Q: What surface does this minibinder cover? The target is a gammaproteobacterial ribbon-helix-helix protein with a CopG domain: MNNKKQCVSVRFKPSDLERIERIARRLGARNSDVIRYAVKTALTRLMDLCDPRMGGQRLLPLLLGQYNELNRHFDLDADRLEGIINNEEIPEQNRVERTDIELLAMCALSPHYIQNRLQEITGQAIDADDAQRMLHQYLQEKYGQRQPDGDPSHSQSLQ

The starting binder is: SVDDILNAAHDKGVKQIDKDVRAEAKEKGYTREERIALYDEKVYPLARKYRKLRREIKKALGL

Folding the sequences together gives this model.
């Protein structure tokens, strides 16, 4: 089934429109071309959010990579995040623990909260400047999301 | 930005709560679990306050 293009109206802040106009002029393009490119690029980054079956632990890479931007724009508290991550399509074994979702909700807002909580969880002193990176590592290790760089703590086939 | 200003104020409040809770725990001899519970009891309402304030300020400024 083919869908027709549809016209929608969007109001821009004057500063955003000015930036769109300057970019379009530099590229030799129309404002609408710049807008379509920006929308297509954003949708590509957020594609996994189109499918409610893409959730639970599998959604963590998107959230860890995009969360500050998403939280800043959409105000995602722990209740809203839980509804997105652990929706009714997600089997129990694939869900993320509520306490970890609370960490995700706070990571864009308070480095000291993350620092304090991770220190209580791990028993290690953690610098507030490292708190967000350490949260990412903690969740990747807990939910089996190994980094490609390898793990120096085990054999060559390590995590 | 409004987010940066509010996040800094929120984080300053979290630091103050941590300091106050640790002092109370030392004075009253709280266990680790009691200290953590008191900390969470004070931090969660603060977080809700700042999320609400962020929404209100952004709405008022048309952001």
């Amino acid at each position: 089934m083919n869908n027709k293009k549809q016209c929608v109206s969007v109001r821009f802040k004057p500063s955003d429109l000015e930036r769109i106009e300057r970019i379009a002029r530099r590229l030799g393009a129309r404002n609408s071309d710049v807008i379509r490119y920006a929308v297509k690029t954003a949708l590509t980054r957020l594609m996994d959010l189109c499918d409610p079956r893409m959730g639970g632990q599998r959604l963590l890479p998107l959230l860890l990579g995009q969360y500050n931007e998403l939280n800043r724009h959409f105000d995602l508290d722990a209740d809203r995040l839980e509804g997105i991550i652990n929706n009714e399509e997600i089997p129990e074994q694939n869900r993320v623990e509520r306490t970890d979702i609370e960490l995700l909700a706070m990571c864009a807002l308070s480095p000291h909260y993350i620092q304090n909580r991770l220190q209580e969880i791990t028993g290690q002193a953690i610098d507030a400047d490292d708190a967000q990176r350490m949260l990412h590592q903690y969740l990747q290790e807990k939910y089996g999301q190994r980094q490609p760089d390898g793990d120096p703590s085990h054999s060559q086939s390590l995590q | 930005s409004v987010d940066d200003i509010l996040n800094a104020a929120h984080d300053k409040g979290v630091k103050q709560i941590d300091k106050d809770v640790r002092a109370e725990a030392k004075e009253k001899g709280y266990t680790r679990e009691e200290r953590i519970a008191l900390y969470d009891e004070k931090v969660y309402p603060l977080a809700r306050k700042y999320r609400k304030l962020r929404r209100e300020i952004k709405k008022a400024l048309g952001l």

A: Its two helices cover a mostly helical stretch of the target from Glu102 to Glu120, plus a patch around Arg72 and Asp75. All structures and binding effects here are computed from modelled interfaces, not measured.

Q: The first trial makes K15R, R22N and D40M. The binder's Lys15 rests on the target's His112, Arg22 grazes Glu120, and Asp40 pairs with Arg117. Does this improve predicted binding, or is it a liability?

A: It's a severe liability, leaving no reliable pose. Methionine cannot keep the salt bridge, though any of the mutations could be responsible.

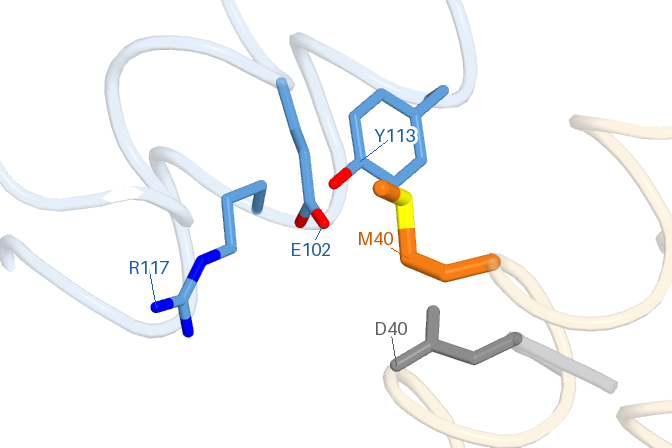
D40M near the target's Glu102, Tyr113 and Arg117, with the old side chain gray, the new orange and target residues blue. Throughout, dashed lines are the polar contacts of just the one model drawn; a bond that most other predictions lack is treated as absent in the text.

Q: The binder's Gly13 has no steady target contact. Can G13L be regarded as beneficial?

A: Yes, it is predicted to be, and becomes the incumbent. Leucine makes no steady contact either, but the binder's Asp40 and Tyr44 gain hydrogen bonds to the target's Tyr113, while some first-helix packing is lost. Replacing flexible glycine may stabilize the helix.

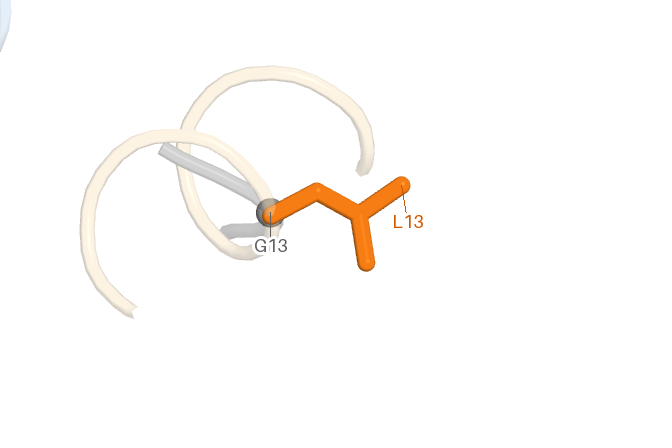
G13L, with no target residue close enough to draw.

Q: The binder's Tyr44 hydrogen-bonds to Glu102 and Tyr113, and Ala47 packs against Met106. Would the Y44F, A47P variant bind better or worse than the incumbent?

A: Far worse in prediction, with no dependable pose. Proline probably disrupts the second helix, though its effect isn't isolated.

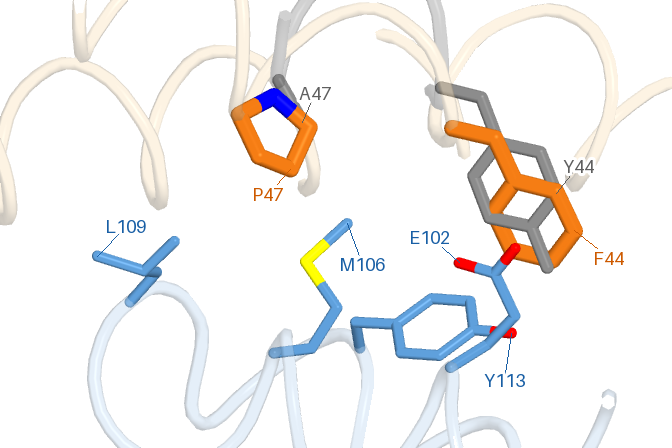
Y44F and A47P near the target's Glu102, Met106, Leu109 and Tyr113.

Q: The binder's Val14 and Val43 both touch Tyr113, and Arg54 pairs with Asp75. Do V14E, V43A and R54N together reduce affinity?

A: Yes, predicted affinity falls sharply, and the pose becomes uncertain. Adding charge and removing bulk beside the target's aromatic ring may spoil packing, and asparagine cannot form the salt bridge.

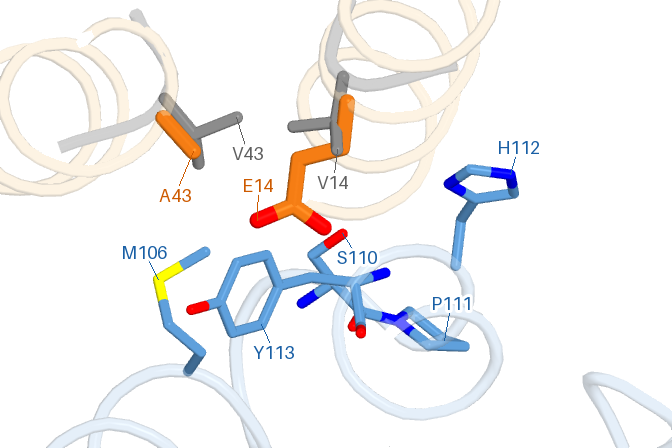
V14E and V43A, overlaid on the earlier pose, near the target's Met106, Ser110, Pro111, His112 and Tyr113.

Q: The binder's Asp40 engages Tyr113 and Arg117, while Arg54 pairs with Asp75. Do D40K and R54L help or hinder?

A: They are predicted to hinder greatly, with no convincing placement. Both remove salt bridges, and lysine may also repel the target's Arg117.

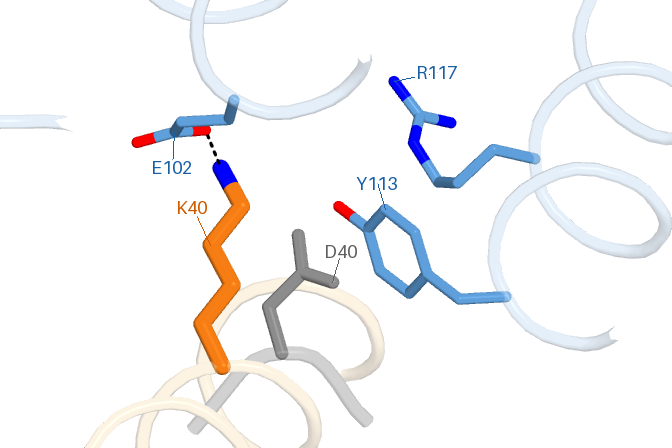
D40K near the target's Glu102, Tyr113 and Arg117.

Q: The binder's Arg35 pairs with Glu120, and Lys58 just brushes Arg72. Are R35A and K58Q beneficial?

A: No, they are modelled as highly detrimental, and no trustworthy pose emerges. The lost Glu120 salt bridge is the likelier cause, since Lys58 makes so little contact.

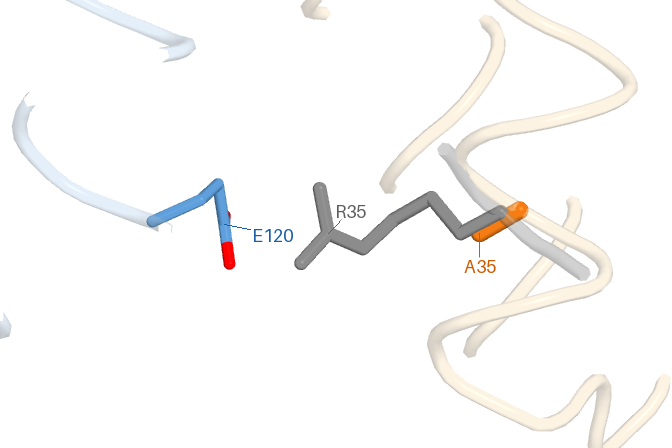
R35A, overlaid on the earlier pose, near the target's Glu120.

Q: The binder's Asn7 hydrogen-bonds to Ala108's backbone, and Asp18 to His112 and Asn116. Would the N7Y, D18A variant bind better or worse?

A: Neither; the prediction is about the same, so the incumbent stays. Tyr7 lies against Leu109, Ala18 hardly reaches His112, and the binder's Asp4 gains a salt bridge to Arg72. New contacts may offset the lost hydrogen bonds.

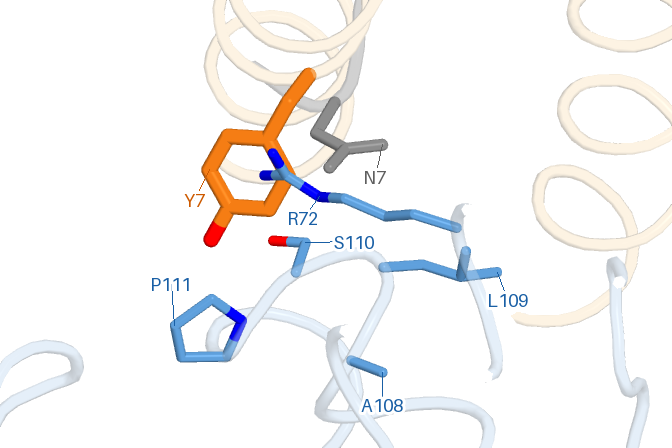
N7Y near the target's Arg72, Ala108, Leu109, Ser110 and Pro111.

Q: The binder's Lys15 rests on His112, Tyr44 bonds to Glu102 and Tyr113, and Pro45 has no steady contact. Do K15M, Y44L and P45A reduce affinity?

A: No, predicted affinity increases, and all three join the incumbent. Met15 still touches His112, Leu44 packs against Glu102 and Met106, and Ala45 stays off the interface. Added nonpolar contact and a proline-free helix are both plausible reasons. Tyrosine's hydrogen bonds appear dispensable.

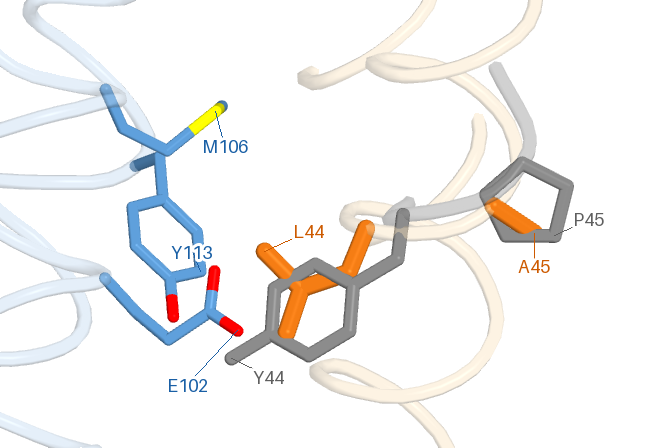
Y44L and P45A near the target's Glu102, Met106 and Tyr113.

Q: The binder's Val14 touches Tyr113, Arg22 now pairs with Glu120, and Arg55 with Asp75. Do V14A, R22Q and R55N improve binding, or are they a liability?

A: They're a large predicted liability. Ala14 only skims Ser110 and His112, Gln22 loses steady contact, and Asn55 makes just a hydrogen bond to Asp75. Weaker packing and lost charge pairing probably add up.

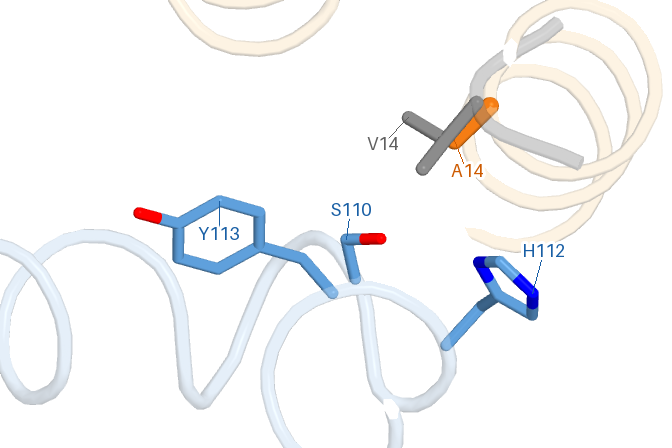
V14A near the target's Ser110, His112 and Tyr113.

Q: The binder's Asp11 hydrogen-bonds to Ser110 and the backbone of His112. Can D11K be considered beneficial?

A: No, this mutation alone is predicted to be very detrimental, leaving no reliable pose. A short carboxylate probably suits the hydrogen-bond donors at the start of this target helix, where lysine cannot substitute.

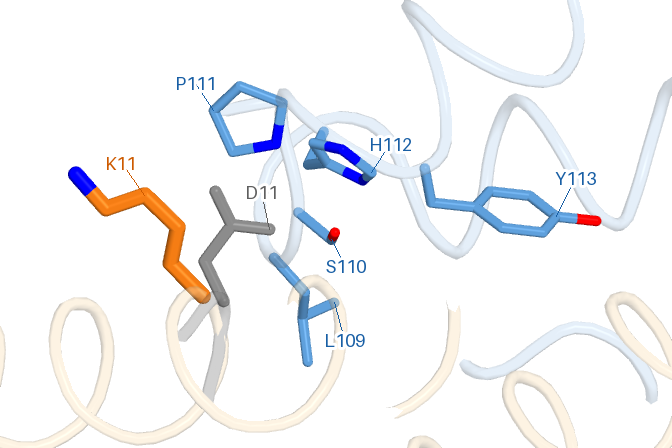
D11K, overlaid on the earlier pose, near the target's Leu109, Ser110, Pro111, His112 and Tyr113.

Q: The binder's Asp4 pairs with Arg72, and Met15 touches His112. Arg51 pairs with Asp75 and hydrogen-bonds to Asn71 and the backbones of Leu76 and Ala105. How would D4W, M15Y and R51Y compare with the incumbent?

A: Much worse, by prediction. Tyr15 still touches His112 and Tyr51 keeps those hydrogen bonds, but Trp4 has no steady contact. Both salt bridges vanish, suggesting that aromatic bulk cannot replace charge here.

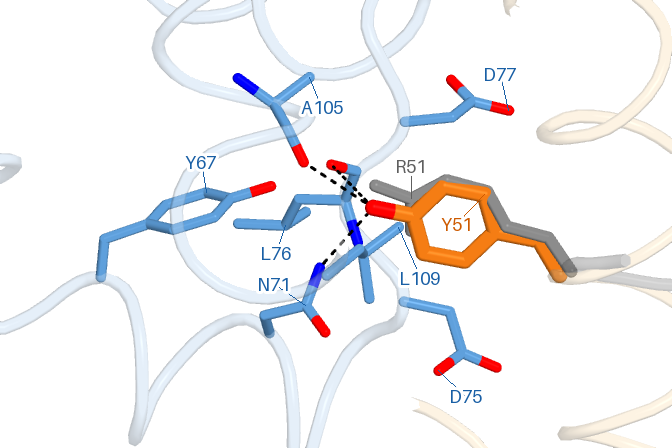
R51Y near the target's Tyr67, Asn71, Asp75, Leu76, Asp77, Ala105 and Leu109.

Q: The binder's Asp11 bonds to Ser110 and His112, Arg22 pairs with Glu120, and Val43 touches Tyr113. Do D11E, R22Y and V43L reduce affinity?

A: Yes, computed affinity drops steeply, with no dependable pose. Glutamate keeps the charge but may be too long, although the lost arginine or larger leucine could equally be responsible.

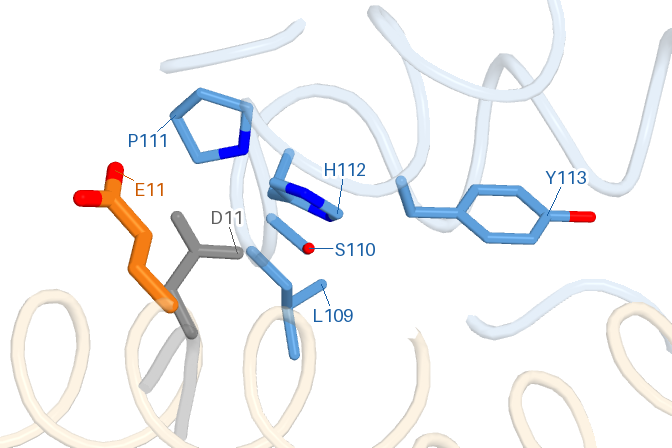
D11E, overlaid on the earlier pose, near the target's Leu109, Ser110, Pro111, His112 and Tyr113.

Q: The binder's His10 rests on Leu109 and hydrogen-bonds to its backbone. Is H10W an improvement or a liability?

A: A major predicted liability. Tryptophan still touches Leu109, without the hydrogen bond. Its double ring may be too bulky, though the contacts don't establish that.

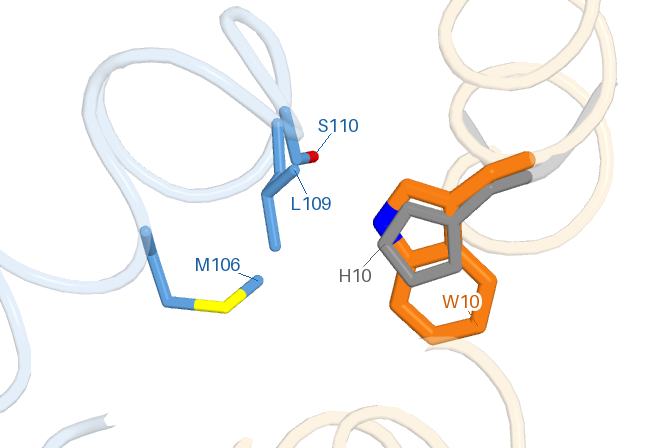
H10W near the target's Met106, Leu109 and Ser110.

Q: Again the binder's His10 engages Leu109, while the terminal Leu63 has no steady contact. Are H10F and L63D beneficial?

A: Yes, the pair is predicted to be beneficial and is carried forward. Phe10 packs against Met106, Leu109 and Ser110, and Asp63 forms a salt bridge with the target's Lys13. A single nonpolar ring may fit this patch well, but either mutation could supply the gain.

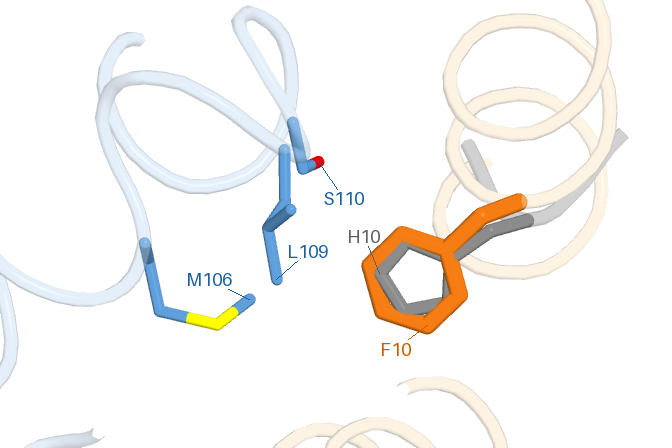
H10F near the target's Met106, Leu109 and Ser110.

Q: The binder's Val14 sits against Tyr113. Would the V14W variant bind better or worse?

A: Far worse in the model, with no convincing placement. Tryptophan probably overfills the space. Together with the glutamate and alanine variants, this suggests a preference for a modest nonpolar side chain.

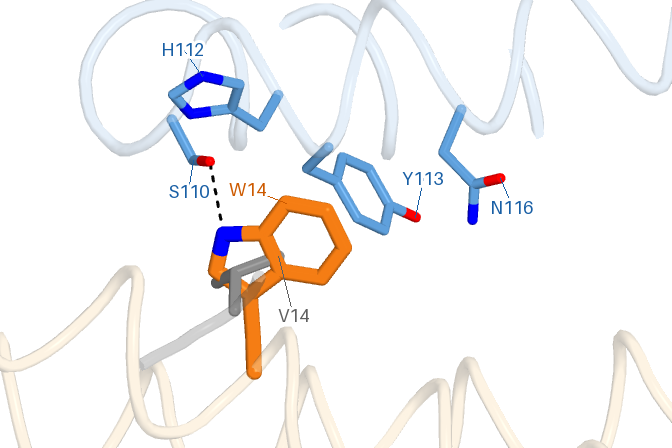
V14W near the target's Ser110, His112, Tyr113 and Asn116.

Q: The binder's Asn7 contacts Ala108 and Leu109, Phe10 covers Met106, Leu109 and Ser110, and Arg35 pairs with Glu120. Do N7E, F10S and R35S reduce affinity?

A: Yes, predicted affinity decreases. Glu7 pairs with Arg72 and Ser10 hydrogen-bonds to Leu109's backbone, but Ser35 has no steady contact. The new bonds apparently fail to repay the lost ring packing and salt bridge.

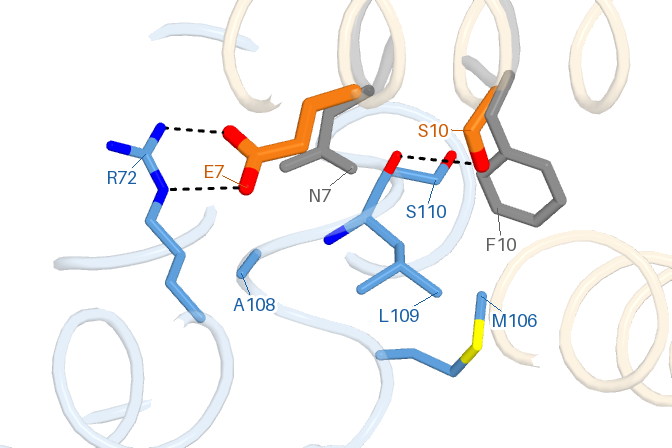
N7E and F10S near the target's Arg72, Met106, Ala108, Leu109 and Ser110.

Q: Which design is best overall?

A: The one carrying H10F, G13L, K15M, Y44L, P45A and L63D. It has a confidently modelled interface and is predicted to bind far better than the start: SVDDILNAAFDKLVMQIDKDVRAEAKEKGYTREERIALYDEKVLALARKYRKLRREIKKALGD

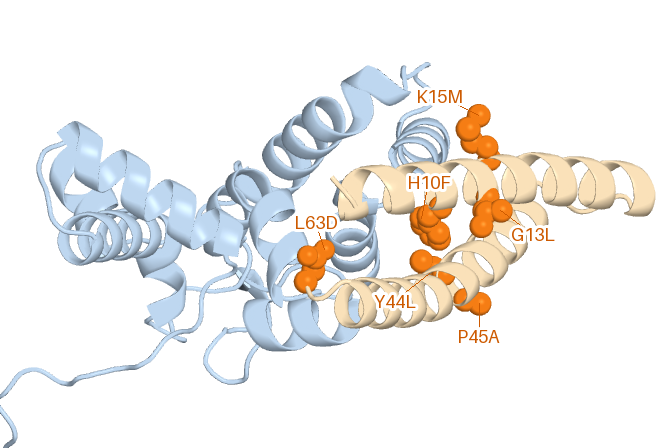
The final complex, with the target pale blue, the binder pale orange and side chains that differ from the start as orange spheres.

Q: What does this target want from a binder?

A: The predictions favor a nonpolar center: the binder's Phe10, Leu44 and Ala47 on the Met106 patch, and Val14, Tyr39 and Val43 against Tyr113. Asp11 supplies a short hydrogen-bond acceptor for Ser110 and His112.

Around that center they favor complementary charges: binder arginines 22, 32 and 35 facing Glu120, arginines 51, 54 and 55 facing Asp75, Asp40 facing Arg117, and Asp3 and Asp4 facing Arg72. Helix-friendly residues at 13 and 45 also appear useful.

They disfavor tryptophan at 10 or 14 and lysine at 11, each harmful on its own. Less certainly, because those mutations come in groups, they argue against proline within the helices and against giving up the salt bridges.